# Side-chain recognition between a minibinder and a DUF6221 protein

The target is a DUF6221 family protein from Streptomyces.

Target sequence: MSDDLVQFLRNRLTDDERQAKAAMTYAAKDWFIETSGIVTTGPKDDVYTNDREVAEHIARHDPARILCDVEAKREVIRLAEAAHDYHETFLSGFAAEMEKALRLFAVAYADHPEYRDEWRPTPSSRPIVDETGSKL

Starting sequence of the 92-residue minibinder: SKEEEEAEERRIKLLEFAVEELRRAGMSALGLIAFVALFEDDEELIELVKKLSEEKASDDEIEKRLEEFFKGRPGDPERAKRILEIFRRYRN

The predicted pose of the binder on its target:
């Protein structure tokens, strides 16, 4: 498993954590939809939108949820590294399943300049070979 | 203590988030139980999962063996329920 993938993910999770914590300087960690189009983001803070669906989406992605997601993904990364180093023979395929999960986590950051396309979890297509064995 | 209860609740919530992320990534039901065992450092459950994997046990056999595992242990019934529900929900 690539050390570069793990480090990339840790850096992106730290970026997300930093942003969530910065928002909490002013806003609360838990957000609530109060009425159609209003998200309560703190005791003296609201976000207004013209649409209830947008308000629900905003409230769902509050700092508390982001921080919990970051922490959960950090645990997955830690155990993926442990499975690679100490538990590779523990459960056939478990380390591979964990690495696949990390590659999928990284897709969310595919627009980042340090993202490497080799991490993309698309299985390579086998060459199409006719009856003569010639590649197409 | 209240502090210990709050820490346990946070740890359970963290586990639930991690399991859901792994499920979305396509981890097998047995793989999810392996993750839980490692997350909780449950050596006996780790050994059971290892045996089930080596035996290439069917999902029916895995579920039966998990039920027997927890029945033989008078531990936290809420933990047993959580782990069994993970397997039951995502098994084939």
């Amino acid at each position: 498993m690539s050390d570069d993938l793990v480090q990339f993910l840790r850096n992106r999770l730290t970026d997300d954590e930093r942003q969530a914590k910065a928002a909490m300087t002013y806003a609360a960690k838990d957000w609530f939809i109060e009425t159609s189009g209003i998200v309560t983001t703190g005791p003296k803070d609201d976000v207004y939108t013209n649409d209830r669906e947008v308000a629900e989406h905003i409230a769902r992605h509050d700092p508390a949820r982001i921080l919990c997601d970051v922490e959960a993904k950090r645990e997955v990364i830690r155990l993926a590294e442990a499975a690679h180093d100490y538990h590779e023979t523990f459960l056939s395929g478990f380390a591979a399943e964990m690495e696949k999960a990390l590659r999928l986590f990284a897709v969310a950051y595919a627009d980042h300049p340090e993202y490497r396309d080799e991490w993309r979890p698309t299985p390579s297509s086998r060459p199409i070979v006719d009856e003569t064995g010639s590649k197409l | 203590s209240k502090e210990e209860e709050e820490a346990e609740e946070r740890r359970i919530k963290l586990l639930e988030f991690a399991v859901e992320e792994l499920r979305r990534a396509g981890m097998s039901a047995l793989g999810l139980i392996a993750f839980v065992a490692l997350f909780e450092d449950d050596e006996e459950l780790i050994e059971l999962v290892k045996k089930l994997s080596e035996e290439k046990a069917s999902d029916d056999e895995i579920e039966k063996r998990l039920e027997e595992f927890f029945k033989g242990r008078p531990g936290d019934p809420e933990r047993a329920k959580r782990i069994l529900e993970i397997f039951r929900r995502y098994r084939n």

The target's site is mostly helical. Val76, Leu79, Phe94 and Met98 form a nonpolar patch, extended by the loop residues Phe90 and Leu91 and accompanied by the acidic Asp69, Glu75 and Glu97. The binder meets it with three helices and a loop.

All structures and binding outcomes here are computed, and none comes from an experiment. Each variant is made from, and compared with, the best design so far, called the reference.

## 1. Met27 to Gly and Ser28 to Asn

Replacing Met27 with Gly and Ser28 with Asn is expected to hurt binding severely. In the starting binder's loop, Met27 lies against target Phe94, Glu97 and Met98, while Ser28 hydrogen-bonds to Glu97. The variant cannot be placed reliably on the target. Glycine removes a nonpolar side chain and loosens the backbone, either of which may contribute.

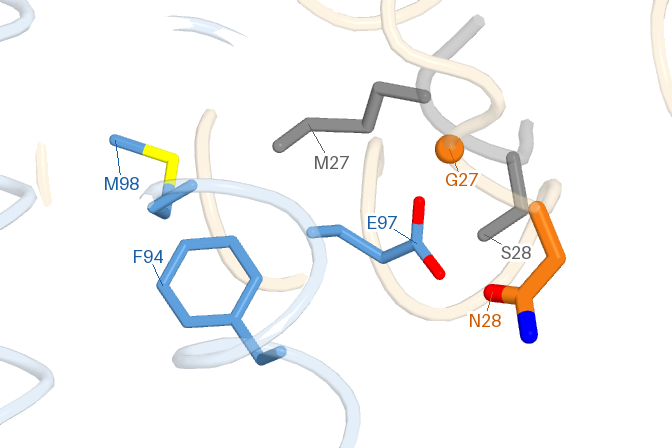
Met27 to Gly and Ser28 to Asn near target Phe94, Glu97 and Met98, with old side chains gray, new ones orange and target residues blue. Throughout, dashed lines are the polar contacts of just the one model drawn; the text goes by what most predictions agree on, which may be fewer bonds.

## 2. Met27 to Leu and Leu38 to Ser

Met27 to Leu, combined with Leu38 to Ser, is expected to hurt. Leucine in the loop keeps target Glu97 but misses Phe94 and Met98. In helix 2, Ser38 touches target Leu79, where leucine reached His87, Phe90 and Phe94. Binder Val49 also loses target Leu91, so reduced nonpolar burial is a plausible cause.

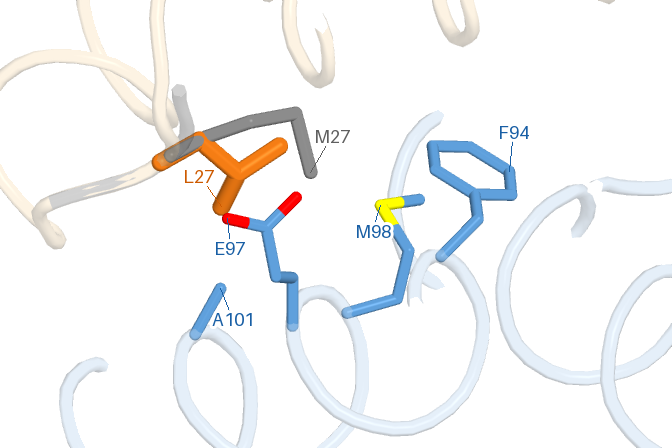
Met27 to Leu beside target Phe94, Glu97, Met98 and Ala101.

## 3. Leu22 to Phe and Ser28 to Pro

Together, Leu22 to Phe and Ser28 to Pro are expected to hurt greatly. Leu22, in helix 1, sits against target Val76 and Met98 in the reference, but no dependable arrangement emerges for the variant. The ring may crowd that patch, and proline, lacking an amide hydrogen, may disturb the loop beside target Glu97.

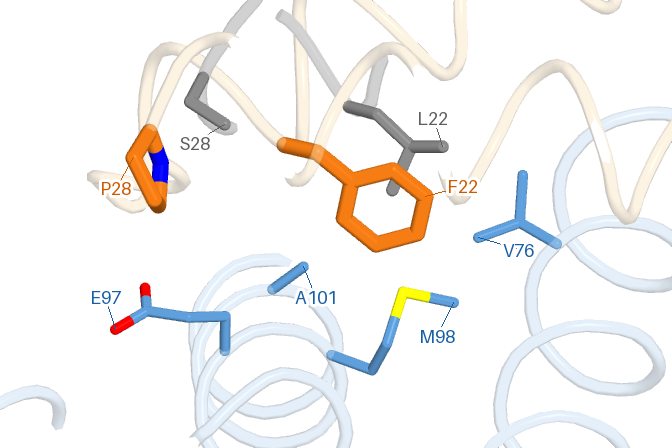
Leu22 to Phe and Ser28 to Pro with target Val76, Glu97, Met98 and Ala101.

## 4. Leu14 to Phe and Glu21 to Asn

Two helix 1 replacements, Leu14 to Phe and Glu21 to Asn, are expected to hurt badly. Originally, Leu14 touches target Glu71, Ala72 and Glu75, and Glu21 meets target Lys73 and Phe105 near the like-charged Asp69. Although asparagine removes the binder's charge there, the variant's placement is uncertain, leaving no contacts to explain the loss.

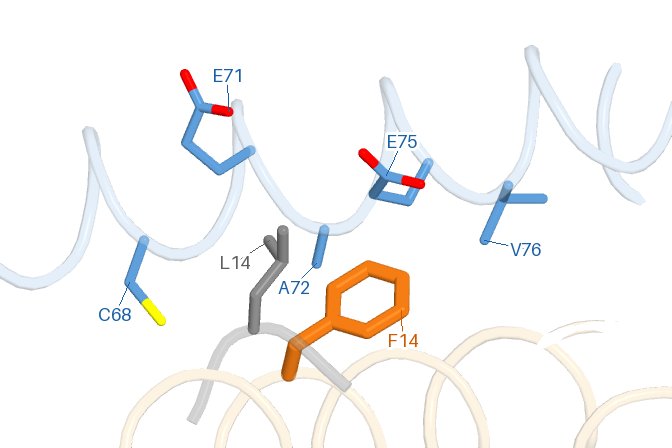
Leu14 to Phe among target Cys68, Glu71, Ala72 and Glu75.

## 5. Glu21 to Gln and Gly31 to Ser

Changing Glu21 to Gln and Gly31 to Ser is expected to help, and this variant becomes the reference. Gln21 stays against target Phe105 and turns the like-charge encounter with Asp69 into a hydrogen bond. In helix 2, where glycine only grazed the target, Ser31 rests on Phe94 and hydrogen-bonds to Glu97, although binder Ser28 retains only its backbone bond to that residue. Both replacements offer a neutral donor to a carboxylate, and either could account for the gain.

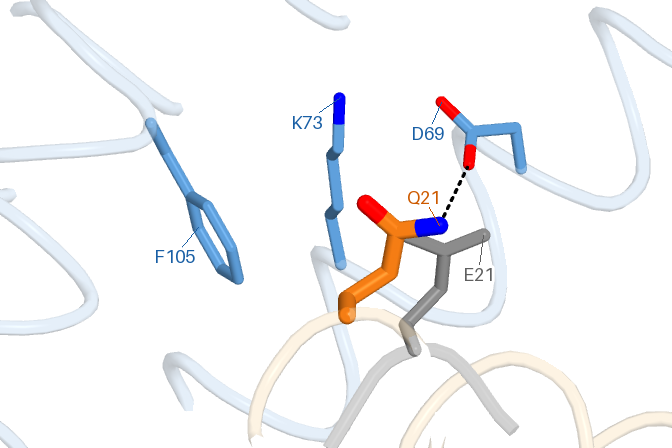
Glu21 to Gln beside target Asp69, Lys73 and Phe105.

## 6. Ser28 to His and Ile46 to Val

Little change is expected from Ser28 to His with Ile46 to Val, and neither is kept. His28 preserves the backbone bond to target Glu97 and adds hydrogen bonds to Glu97 and Arg126. In helix 3, the shorter Val46 loses isoleucine's contact with target Phe90. The effects may cancel, or both may be small.

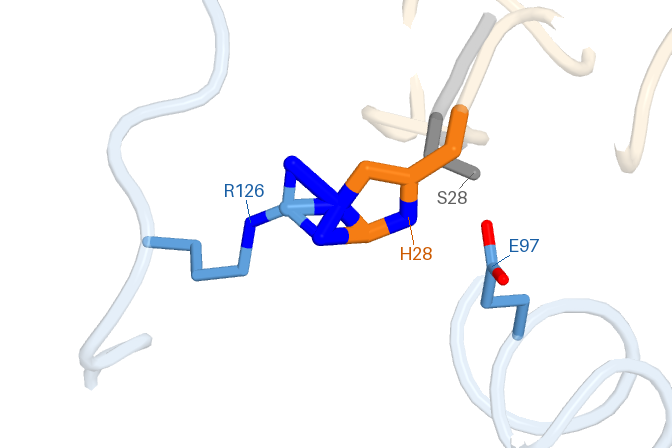
Ser28 to His with target Glu97 and Arg126.

## 7. Ala18 to Ile and Arg23 to Asn

Ala18 to Ile and Arg23 to Asn, both in helix 1, are expected to hurt sharply. Alanine just brushes target Ala72 and Val76, whereas isoleucine presses on both and on Glu75. Position 23 makes no lasting contact either way. Binder Gln21, Leu22 and Ser28 lose target Phe105, Met98 and Glu97, respectively, suggesting that added bulk at 18 props the helix away.

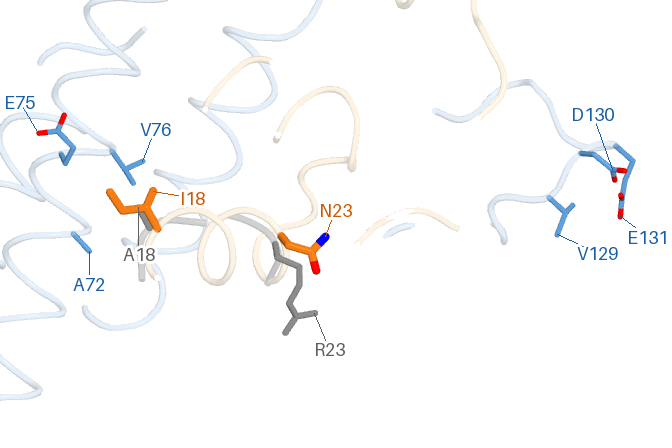
Ala18 to Ile and Arg23 to Asn, with target residues including Ala72, Glu75 and Val76.

## 8. Ala34 to Met and Phe39 to His

In helix 2, Ala34 to Met and Phe39 to His are expected to help, and both enter the reference. Methionine keeps alanine's contacts with target Phe90 and Phe94 and extends to Leu91. His39 gives up phenylalanine's contact with target Leu79 but hydrogen-bonds to Glu75, probably a better partner for a polar ring. The gain comes even though binder Ile46 and Val49 lose target Phe90 and Leu91.

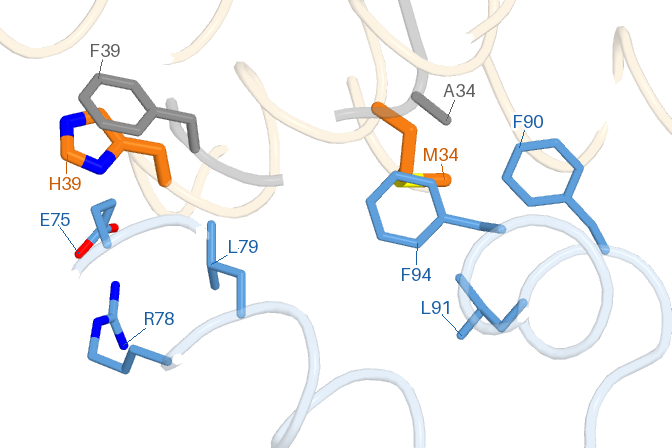
Ala34 to Met and Phe39 to His with target Glu75, Leu79, Phe90, Leu91 and Phe94.

## 9. Phe17 to Lys and Leu38 to Met

Pairing Phe17 to Lys with Leu38 to Met is expected to help, giving a new reference. Phe17, in helix 1, lay against target Arg65 and Cys68. Lysine runs along Cys68, Asp69 and Ala72 and forms a salt bridge with Asp69, which may outweigh its proximity to the positive Arg65. Met38 adds target Phe90 to leucine's Leu79 and Phe94.

Elsewhere, binder Ile46 regains target Phe90, and binder Gln21 and Lys50 hydrogen-bond to the target backbone at Asp69 and Glu88. The credit cannot be divided between the replacements.

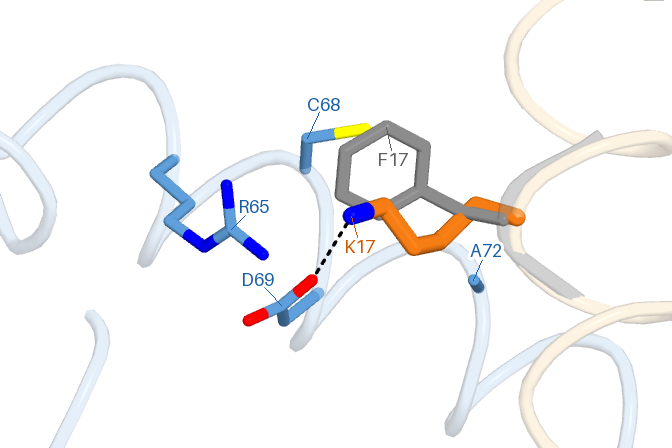
Phe17 to Lys among target Arg65, Cys68, Asp69 and Ala72.

## 10. Ile46 to Met and Val49 to Leu

Ile46 to Met and Val49 to Leu are expected to make little difference, so the reference stands. Position 46 still meets target Phe90, and position 49 still only skims target Leu91. These helix 3 positions seem tolerant of modest changes in nonpolar shape.

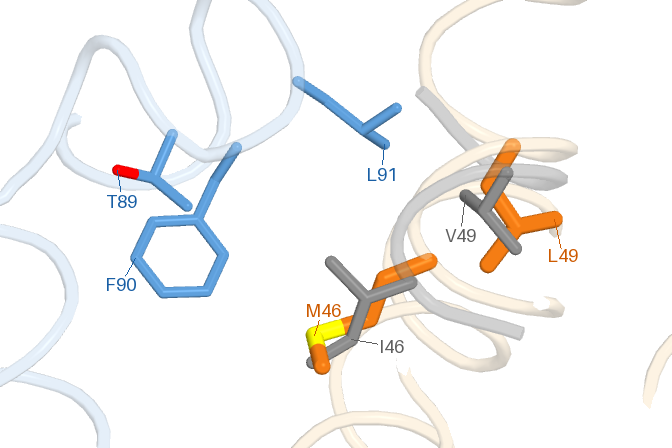
Ile46 to Met and Val49 to Leu near target Thr89, Phe90 and Leu91.

## 11. Met34 to Leu and Ser53 to Glu

With Met34 to Leu and Ser53 to Glu, predicted binding is essentially unchanged, and neither is adopted. Leu34 holds target Phe90 and Phe94, but both replaced positions lose Leu91. Binder Met38 and Ile46 also leave target Phe90. Some contacts with this target loop therefore appear dispensable.

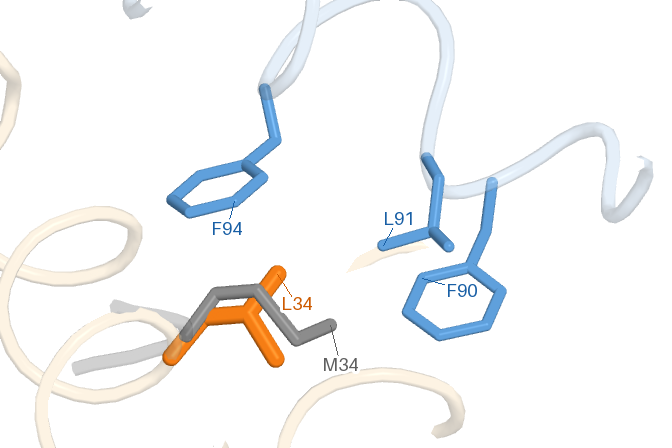
Met34 to Leu beside target Phe90, Leu91 and Phe94.

## 12. Arg23 to Phe and Met34 to Tyr

Introducing Arg23 to Phe and Met34 to Tyr is expected to hurt. Position 23 still has no stable partner, and tyrosine touches target Phe90, Leu91 and Phe94 as methionine did. However, binder Met38 and Ile46 lose Phe90, and Gln21 loses its bond to the target backbone. The rigid ring may displace its neighbors, at a cost that a new salt bridge from binder Lys50 to target Glu88 does not repay.

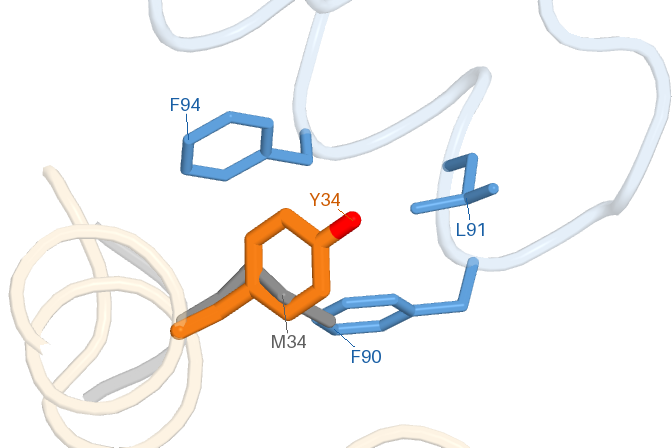
Met34 to Tyr beside target Phe90, Leu91 and Phe94.

## 13. Lys17 to Glu and Ala18 to Leu

The adjacent replacements Lys17 to Glu and Ala18 to Leu are expected to hurt severely. Glu17 forfeits the salt bridge to target Asp69 and finds no other partner. Leu18 presses on target Ala72, while binder Gln21 and Leu22 lose target Lys73 and Met98. Both charge repulsion and crowding, as suspected in variant 7, are plausible.

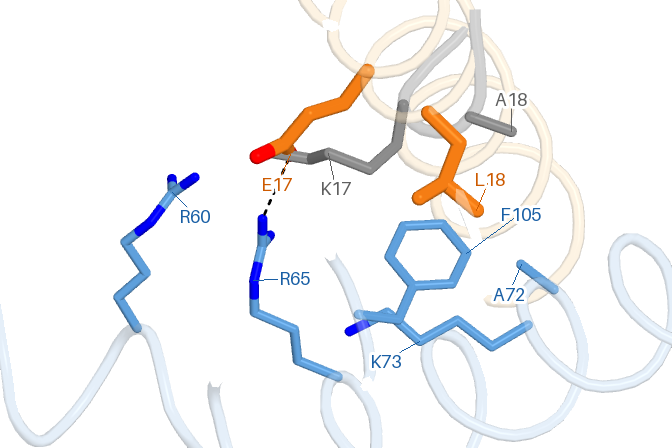
Lys17 to Glu and Ala18 to Leu with target Arg65, Ala72 and Lys73, the old binder superimposed on the new pose.

## 14. Leu30 to Lys and Ile46 to Val

Leu30 to Lys with Ile46 to Val is expected neither to help nor to hurt, and the reference is retained. Position 30, in helix 2, loses a glancing contact with target Leu91, and Val46 again falls short of target Phe90. Binder Ser28 gains a hydrogen bond to target Glu97, which may compensate.

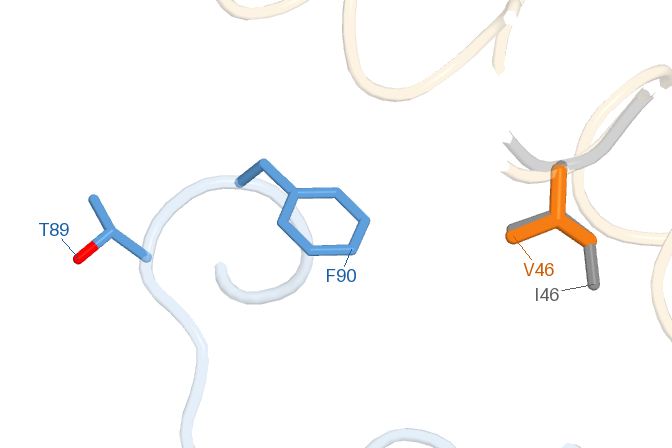
Ile46 to Val near target Thr89 and Phe90.

## 15. Arg24 to Leu and Phe35 to Arg

Exchanging Arg24 for Leu and Phe35 for Arg is expected to hurt greatly. Arg24 has no persistent contact in the reference, whereas Phe35, in helix 2, covers target Val76, Leu79, Phe94 and Met98. No convincing complex is predicted for the variant, most likely because burying a charge in this nonpolar patch is costly.

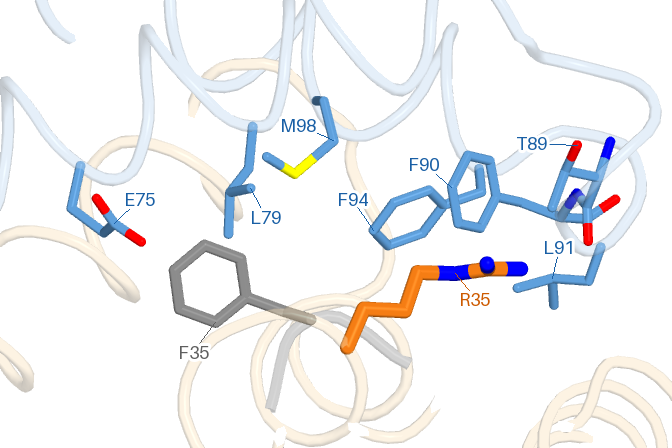
Phe35 to Arg near target Leu79, Phe94 and Met98, the variant superimposed on the reference pose.

## 16. Arg23 to Phe and Ser28 to Arg

Arg23 to Phe alongside Ser28 to Arg is expected to hurt badly. Of the original pair, only Ser28 holds the target, through a backbone hydrogen bond to Glu97. The variant has no well-defined placement. The contacts do not explain so large a loss, since histidine was accommodated at 28.

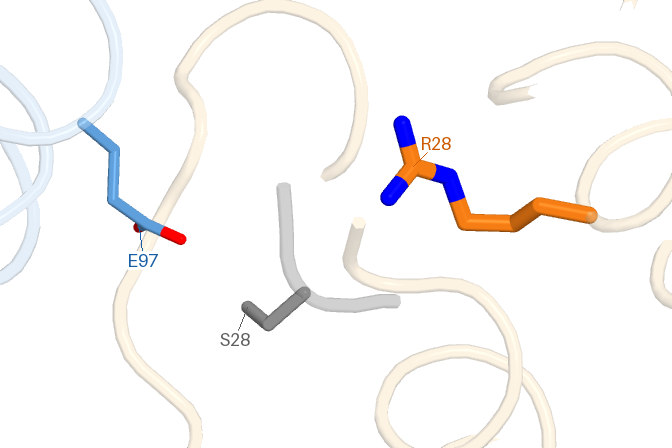
Ser28 to Arg beside target Glu97, the variant superimposed on the reference pose.

## 17. Lys17 to Trp and Met38 to Ile

Combining Lys17 to Trp with Met38 to Ile is expected to hurt sharply. Tryptophan keeps only target Cys68, abandoning the salt bridge to Asp69. Ile38 retains methionine's partners, but binder Ile46 loses target Phe90, and Gln21 its bond to the target backbone. Weakened pairing around Asp69 is a likely cause, although branched isoleucine may also suit the helix less well.

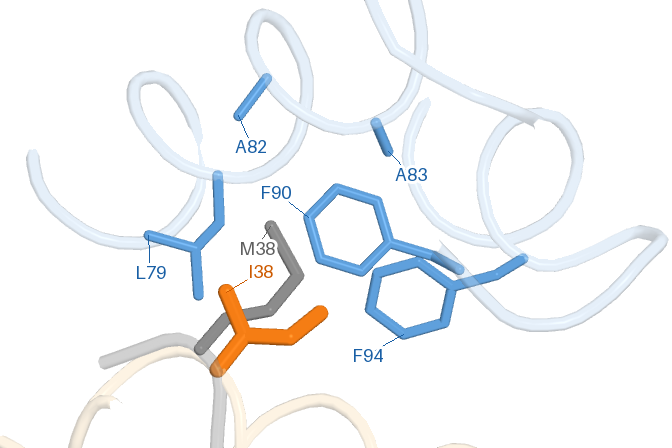
Met38 to Ile among target Leu79, Ala82, Phe90 and Phe94.

## 18. Lys17 to His and Phe35 to Trp

Lys17 to His and Phe35 to Trp are together expected to hurt. Histidine offers target Asp69 a hydrogen bond in place of the salt bridge. Trp35 keeps phenylalanine's partners and adds target Glu75, but binder Met34 and Met38 lose target Leu91 and Phe90. Weaker charge pairing or crowding by the larger ring could be responsible.

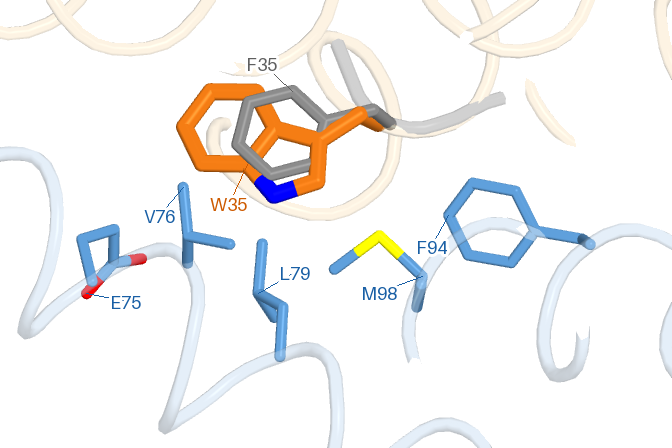
Phe35 to Trp among target Glu75, Val76, Leu79, Phe94 and Met98.

## 19. Leu14 to Tyr and Ser28 to Asp

No appreciable change is expected from Leu14 to Tyr and Ser28 to Asp, which are not kept. Tyr14 retains target Glu71 and trades Ala72 for Cys68. Asp28 loses the backbone bond to target Glu97. That bond may be dispensable, or offset by gains such as a hydrogen bond from binder Lys50 to the backbone of target Thr89.

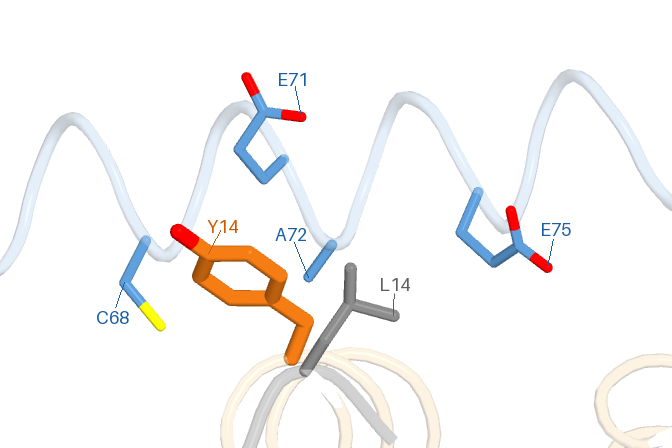
Leu14 to Tyr among target Cys68, Glu71, Ala72 and Glu75.

## What the target wants from a binder

The best design is variant 9, predicted to bind far better than the start. It carries Phe17 to Lys, Glu21 to Gln, Gly31 to Ser, Ala34 to Met, Leu38 to Met and Phe39 to His.

Final sequence: SKEEEEAEERRIKLLEKAVEQLRRAGMSALSLIMFVAMHEDDEELIELVKKLSEEKASDDEIEKRLEEFFKGRPGDPERAKRILEIFRRYRN

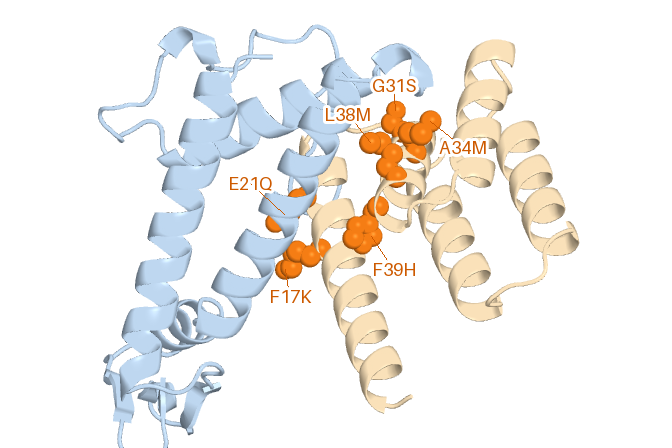
The final complex, with the target pale blue, the binder pale orange and side chains that differ from the start as orange spheres.

Because replacements come in pairs, individual preferences are inferences. The predictions favor a nonpolar center, with binder Leu22, Met27 and Phe35 covering the patch formed by target Val76, Leu79, Phe94 and Met98. Beside it, they favor flexible nonpolar side chains against target Phe90 and Phe94: methionine or leucine at binder position 34, and methionine at 38.

Around that center, they favor partners for the target's acidic residues: binder Lys17 and Gln21 for Asp69, Ser31 for Glu97, and His39 for Glu75. Binder positions 30, 46, 49 and 53 appear more forgiving, while 14 and 28 give mixed results.

The predictions disfavor designs that enlarge binder Ala18 or Leu22, shorten Met27, put a charge or a larger ring at 35, or set an acidic side chain opposite target Asp69. A side chain that gains contacts of its own may still weaken predicted binding if its neighbors lose theirs.